Designing a minibinder against a CENP-V/GFA domain protein

A histidine on a loop is the landmark of this binding site, offering a ring that can both form hydrogen bonds and lie against nonpolar side chains. It belongs to our target, a CENP-V/GFA domain-containing protein from Gammaproteobacteria. Every structure and binding effect described here is computed, and none is measured.

The target sequence is: MKGSCNCKSISFSASQQIKAFVNCHCNLCRKMNGSSFSTYVVVPENEFSITGQSLSSFKVSEHATKHFCTRCGTPIFNTNPKLAGLIIIHLGAIDSNLEINPAVNIFCESQLEWVDKISGLKCFEQGLA

The starting binder, 63 residues long, is: QSPYEELDELLDKAVEMYYDYFGNNPDADSPEGKKKGEPMIIFILILQAMLDQIEEELRRRQQ

Co-folded model of the target and the binder:
Amino acid sequence: MKGSCNCKSISFSASQQIKAFVNCHCNLCRKMNGSSFSTYVVVPENEFSITGQSLSSFKVSEHATKHFCTRCGTPIFNTNPKLAGLIIIHLGAIDSNLEINPAVNIFCESQLEWVDKISGLKCFEQGLA
Amino acid sequence: QSPYEELDELLDKAVEMYYDYFGNNPDADSPEGKKKGEPMIIFILILQAMLDQIEEELRRRQQ
């Protein structure tokens, strides 16, 4: 698979060998990513390649570092020192079509009440109609 | 031993089990092997997120 940040200064390639595909609803994920939940695609590190000089990082905890583009703010992937062989990619940074769907929702106790009703909302095919 | 330290040790064991299982399983990349591997990775991600949330709470209490 291939991906990039919004401004295209960062690009990556990764294995189609997806180790996990999940939605996380925890409060920290919602706050740190500015979203209703976060969708992660986990791939082997040895099959992950990334280029671009605008890549930077922020250490969230002893077990989580966020990697993002400093030019456009796009979150790209997370790493965990205890998971040195795995890369946790933000779905939004992936440009390729994936043949599989998320397997589970985790931390559903923090899931926003309306999230399971998104498909029932009015849908504009384009921004206005 | 604190709840954080217990979870941190459990994370170490879960990661060790994942790599030991797939290092010793000749069909780890088969559909059946991947089917077993994903739940192990999900469990690891849950433990990581629990530890992250505890660290954030402790940071808030200290300032």

The binder presents two helices joined by a loop. Helix 1 meets the landmark, target H63, along with target K82 and L83. Helix 2 runs from the target strand at K19 to V22, across nonpolar residues such as I88 and F107, to target S61 and H63. Each mutant is compared with the parent, meaning the best design so far. Edits always refer to binder residues.

We begin with D8A and L51A. In helix 1, D8 hydrogen bonds to target H63 and forms a salt bridge with target K82, while L51 in helix 2 rests against the same histidine. The mutant ranks far worse than the parent, and no reliable bound arrangement emerges. Stripping support for H63 from both helices at once is a plausible cause, although the two edits cannot be separated here.

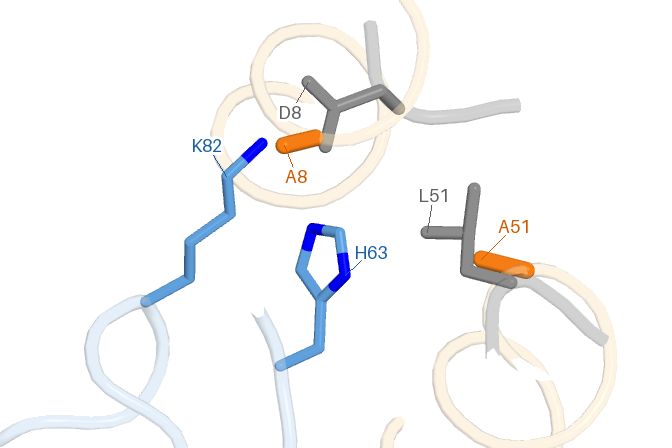
D8A and L51A are overlaid on the parent's pose near target H63 and K82, with old side chains gray, new ones orange and target residues blue. Each close-up shows one of several predicted models, with close polar atoms joined by dashes; the text counts only contacts that most of the models share.

The next mutant combines Y19H and E38A. Y19 in helix 1 only grazes target G85 and L86, whereas E38 in helix 2 lies against target A20 and hydrogen bonds to the backbone of F21. The pair underperforms in silico. H19 has just a faint contact with target A84, as does A38 with target K19, and binder Q53 leaves target C26. Alanine's side chain cannot hydrogen bond, so the lost link to the strand may be the main cost.

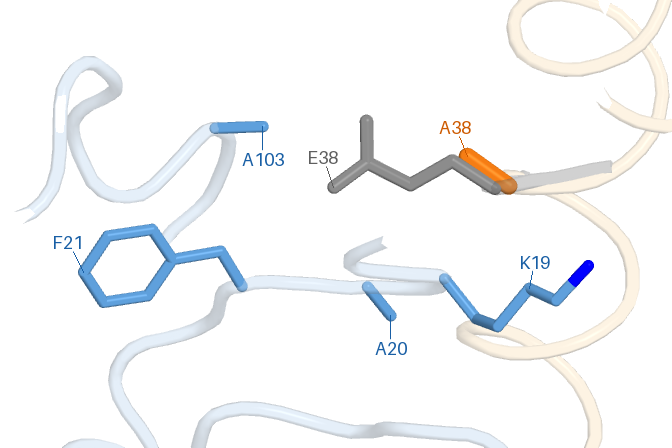
E38A is shown with target K19, A20, F21 and A103.

Now consider D52S, at a helix 2 aspartate that touches target S61 and hydrogen bonds to it. This edit is predicted to be helpful, and the mutant becomes the parent. Serine keeps the hydrogen bond, and binder V15 gains contact with target K82. A carboxylate is costly to withdraw from water, so a small neutral hydroxyl probably makes the bond more cheaply.

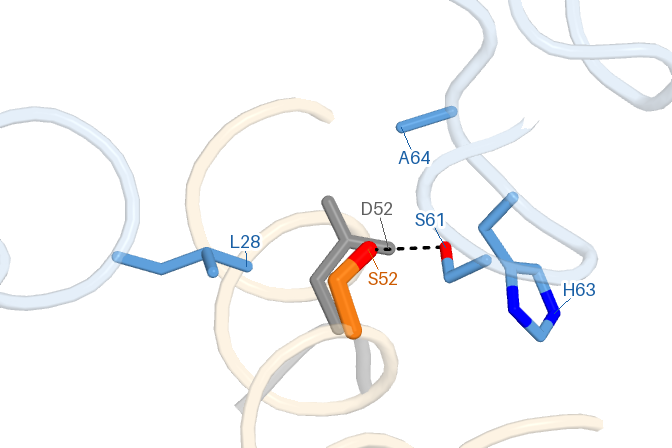
D52S is shown among target L28, S61, H63 and A64.

Q48S shortens a helix 2 glutamine that leans on target H63 and N80 and hydrogen bonds to the latter. The ranking hardly moves, and the parent stays. Serine still bonds to N80, though the other contacts of the glutamine go and binder V15 loses target L83. This suggests that the hydrogen bond matters more here than bulk.

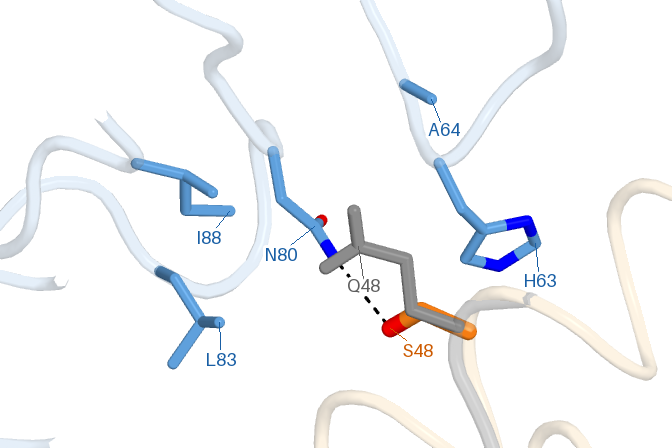
Q48S appears with target H63, A64, N80, L83 and I88.

D8L, V15A, I46T and L51A arrive together. On the target, D8 engages H63 and K82, V15 touches K82 and L83, I46 covers I106 and F107, and L51 meets H63. The set is predicted to be very harmful, leaving no trustworthy model of the complex. Positions 8 and 51 have again changed together, which points toward the histidine contacts, but the other edits may contribute.

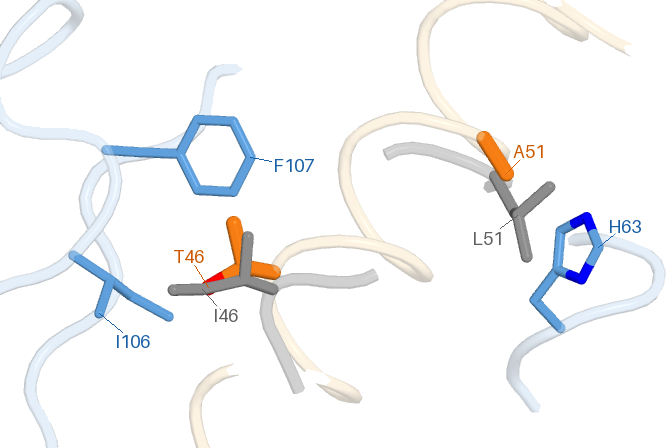
I46T and L51A are shown with target H63, I106 and F107.

Along helix 2 we next have I44V, I46T, Q48S and A49I. In the parent, I44 touches target L83, I46 target I106 and F107, Q48 target H63 and N80, and A49 target F107. This mutant outperforms the parent in silico, and all four edits are carried forward. V44 keeps L83, T46 keeps F107 but not I106, S48 bonds to N80, and I49 reaches target C26 as well as F107. In helix 1, F22 gains target K19, while L11 loses target H63 and V15 loses target K82 and L83. Better filling of the nonpolar space at position 49 is an attractive explanation, but no mutant tests A49I alone.

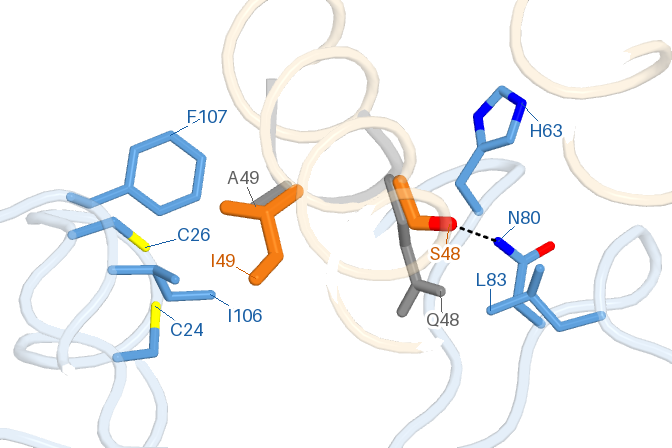
Q48S and A49I appear among target C24, C26, H63, N80 and F107.

Q53M replaces a helix 2 glutamine that now sits against target L28. The edit is predicted to be harmless but brings no clear gain, so it is not kept. Methionine touches target C26, L28 and F107, while binder I41 loses target K19. Wider contact at one position evidently need not improve the whole design.

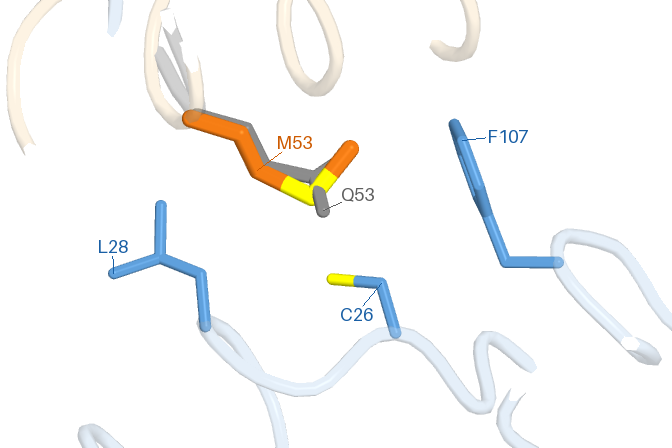
Q53M is shown beside target C26, L28 and F107.

Take E38F with I49V. E38 contacts target A20 and bonds to the F21 backbone, and I49 lies on target C26 and F107. The combination ranks worse. F38 turns to target A103 and V104, and V49 retains the isoleucine's partners. Binder V15 gains target K82, but binder F22 and I41 lose target K19, and binder K34 loses its bond to target Q17. The pattern suggests a loosened hold along the strand, though the smaller residue at 49 could also matter.

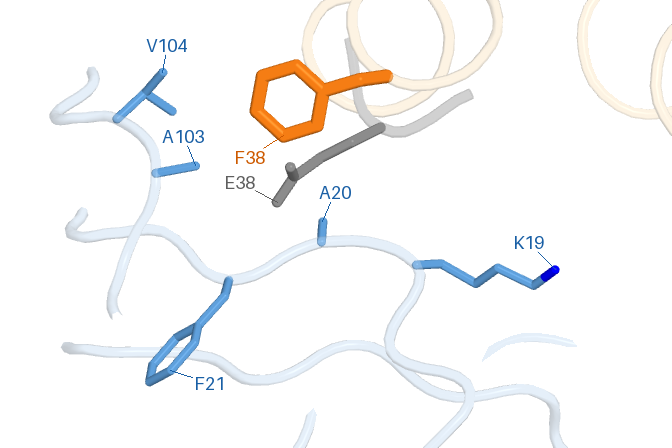
E38F is drawn with target K19, A20, F21, A103 and V104.

Another mutant carries Y4R, Y19L, F22L and S48L. Y4 brushes target E62 and H63, Y19 now bonds to the backbone of target A84, F22 touches target K19, and S48 bonds to target N80. In silico, it underperforms by a wide margin. R4 and L19 find no lasting partner, L22 scarcely reaches K19, and L48 sits against target N80 and L83 without a hydrogen bond. Binder D8 also loses its bond to target H63, although binder E55 adds contacts nearby. Lost polar bonds and lost aromatic surface may share the blame.

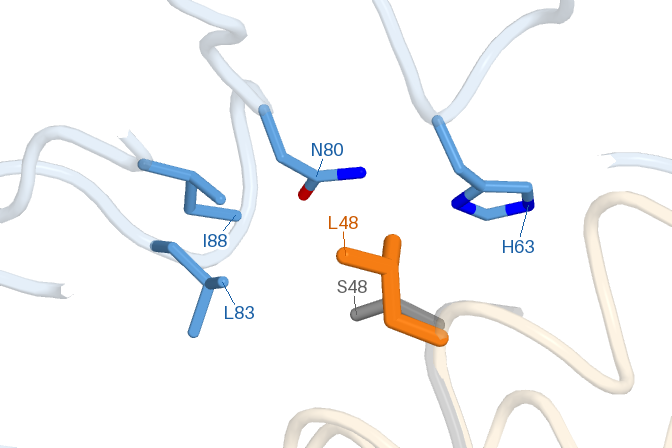
S48L is shown with target H63, N80, L83 and I88.

D29Y and L51F alter the loop aspartate that pairs with target K19 and the leucine beside target H63. The result ranks far worse, and the binder cannot be placed with confidence. Tyrosine cannot supply the salt bridge, and phenylalanine may fit poorly against the histidine. Either could be responsible.

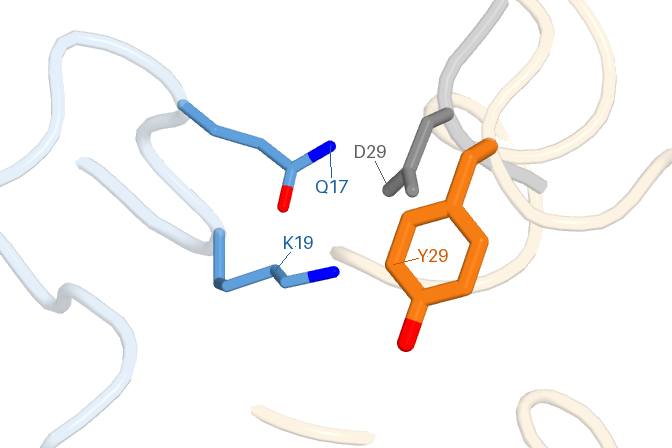
D29Y appears near target Q17 and K19.

L51A now comes alone, trimming the leucine that rests on target H63. It is predicted to be harmful. Alanine still touches the histidine, and binder L11 and V15 gain target H63 and K82 respectively, but binder F22 loses target K19 and binder I41 loses target V42. Leucine probably covers the ring better than a methyl group can. The penalty is milder than in the earlier mutants containing L51A, suggesting that their other edits also hurt, although the parents differ.

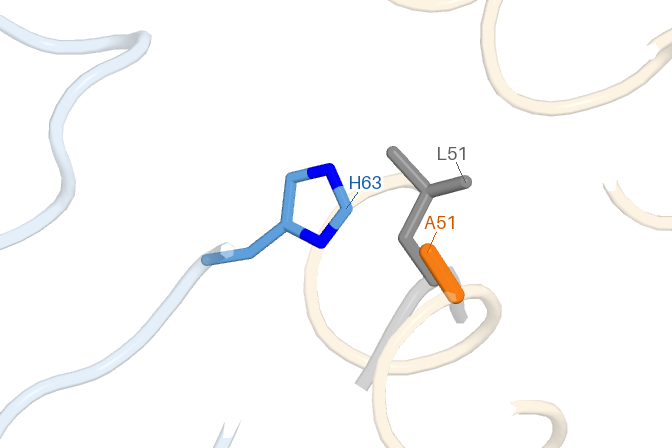
L51A is shown next to target H63.

V44W enlarges a helix 2 valine in contact with target L83. The mutant ranks worse. Tryptophan reaches both L83 and L86 on the target, but binder Y18 loses L86, and binder F22 and K34 lose target K19 and Q17. Since isoleucine and valine are both accommodated here, the large ring probably crowds its neighbors.

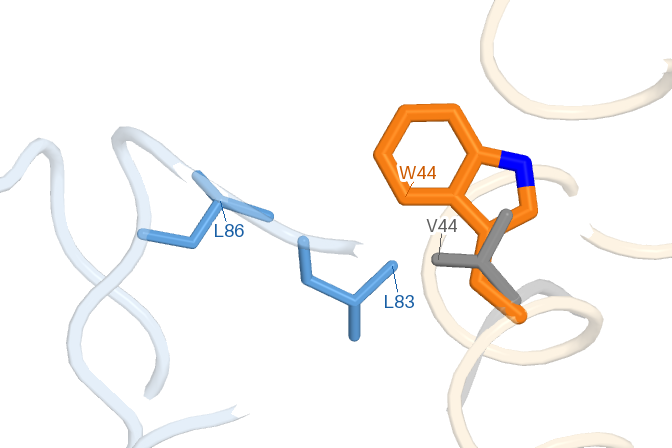
V44W is drawn with target L83 and L86.

K34Q changes a lysine early in helix 2 that hydrogen bonds to target Q17. Mutant and parent rank about level, and lysine stays. Glutamine only skims target Q17, I18 and K19, while binder D29 trades its salt bridge with K19 for a backbone hydrogen bond to Q17. This edge of the interface seems able to exchange one polar contact for another.

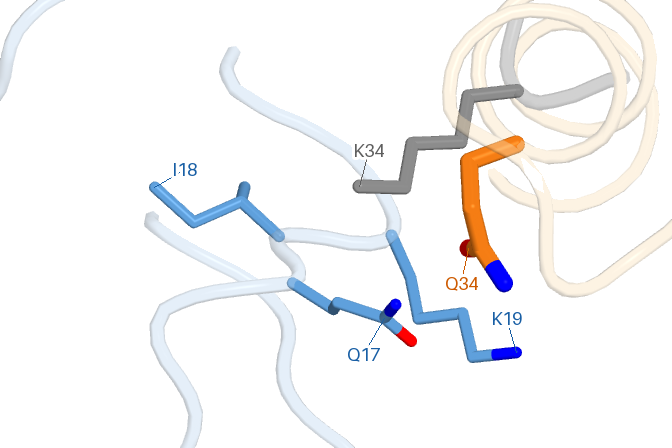
K34Q appears with target Q17, I18 and K19.

Next come Y19H and E56I. Y19 bonds to the backbone of target A84, and E56 in helix 2 has no consistent partner on the target. The pair ranks better, and both edits pass into the parent. H19 keeps only a light touch on A84, while I56 settles against target L28. Replacing a charge with a new nonpolar contact is the likelier source of the gain, but neither edit is tested alone.

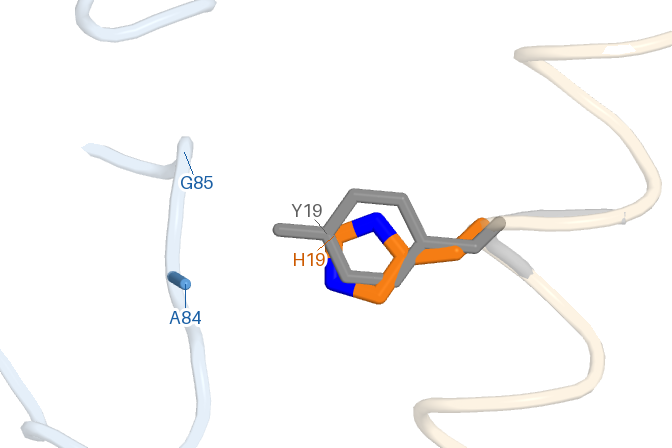
Y19H is shown near target A84 and G85.

Consider D8A, D12T, L51I and E55Q. D8 and D12 form salt bridges with target K82, and D8, L51 and E55 all meet target H63. E55 also lies along target S61 and E62, bonding to the E62 backbone. These edits are predicted to be strongly harmful, and no dependable complex results. They probably dismantle the polar network around H63 and K82, though their separate effects are unknown.

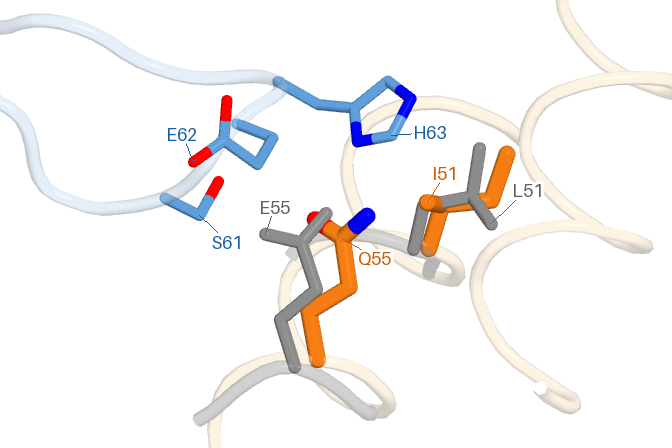
E55Q and L51I are overlaid on the parent's pose beside target S61, E62 and H63.

D29G and S52D change the loop partner of target K19 and the serine bonded to target S61. This mutant underperforms the parent in silico. Glycine makes no lasting contact, while D52 touches S61 and keeps the bond. Binder H19 gains a bond to target A84, but binder D8 and E55 lose theirs to target H63, as does binder S48 to target N80. The result agrees with the earlier preference for serine at 52, and the missing salt bridge may add to the cost.

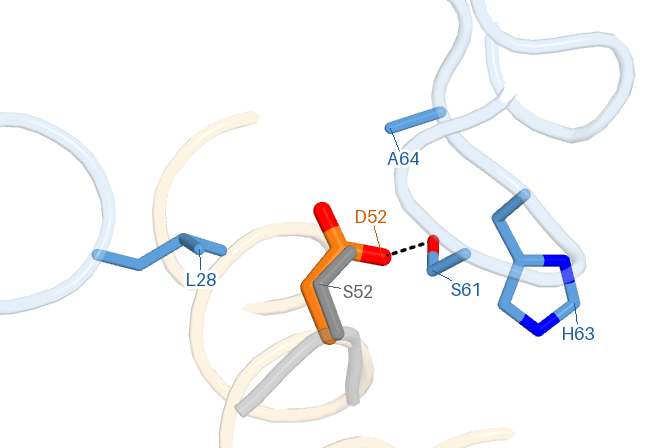
S52D is drawn among target L28, S61, H63 and A64.

L11D, Y18F, K34L and E55P span both helices. L11 touches target K82, Y18 bonds to the target A84 backbone and touches L86, K34 bonds to target Q17, and E55 engages target S61 to H63. The mutant ranks far below the parent. D11 forms a salt bridge with K82, but binder D8 and D12 lose theirs, and D8 also lets go of H63. F18 touches target L83 and L86, and L34 target Q17 and K19, both without hydrogen bonds. P55 has no stable contact, although binder R59 now pairs with target E62. Proline may distort the helix, compounding the disturbance around K82.

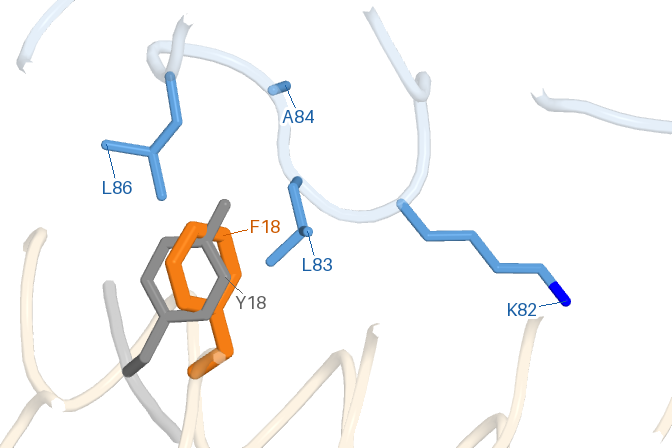
Y18F appears with target K82, L83, A84 and L86.

Now take D29L, E38R, I41M and I49V. On the target, D29 pairs with K19, E38 meets A20 and F21, I41 nestles against A20, V42 and L86, and I49 touches C26 and F107. The combination underperforms badly in silico. L29 disengages, and R38 only grazes target I18 and K19. M41 exchanges V42 for K19, V49 adds target C24, and binder Y18 and F22 lose target L86 and K19. Removing acids and placing a positive charge near a target lysine is a likely cause, though it is not isolated.

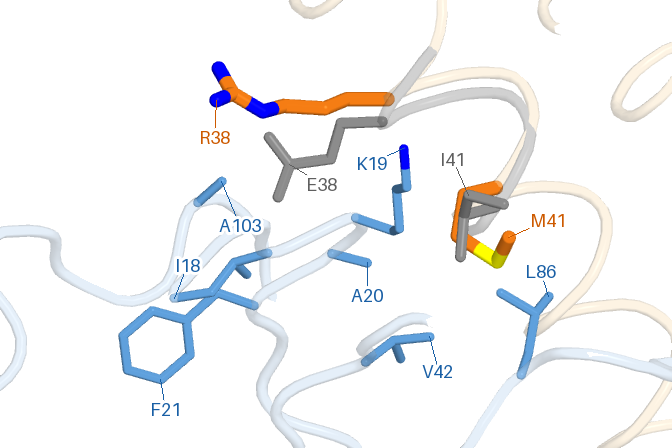
I41M and E38R are shown with target I18, K19, A20, F21, V42 and L86.

The best design overall carries Y19H, I44V, I46T, Q48S, A49I, D52S and E56I. It ranks far better than the start, and its interface is predicted with confidence.

Its sequence is: QSPYEELDELLDKAVEMYHDYFGNNPDADSPEGKKKGEPMIIFVLTLSIMLSQIEIELRRRQQ

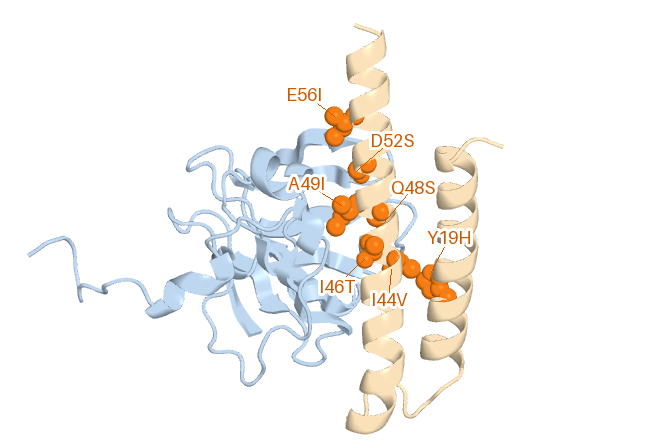
The whole final complex has the target in pale blue and the binder in pale orange, with side chains that differ from the start as orange spheres.

The predictions favor a binder that surrounds target H63 and K82 with acids at 8, 12 and 55 and a leucine at 51. The leucine has support from a single edit, while the case for the acids rests on combined edits. At the target strand from K19 to F21, acids at 29 and 38 also appear favored, again on combined evidence. Neutral hydrogen bonding side chains suit the positions facing target S61 and N80: serine at 52, and serine or glutamine at 48.

The modelled nonpolar contacts come mainly from medium-sized side chains at 41, 42, 44, 45 and 50, with isoleucine at 49 against target C26 and F107 and at 56 against target L28. Positions 34 and 53 allow some variation. The predictions argue against tryptophan at 44, alanine at 51 and aspartate at 52 and, less directly, against proline at 55, a positive charge at 38, and nonpolar replacements for the hydrogen bonding residues at 8, 38 and 48.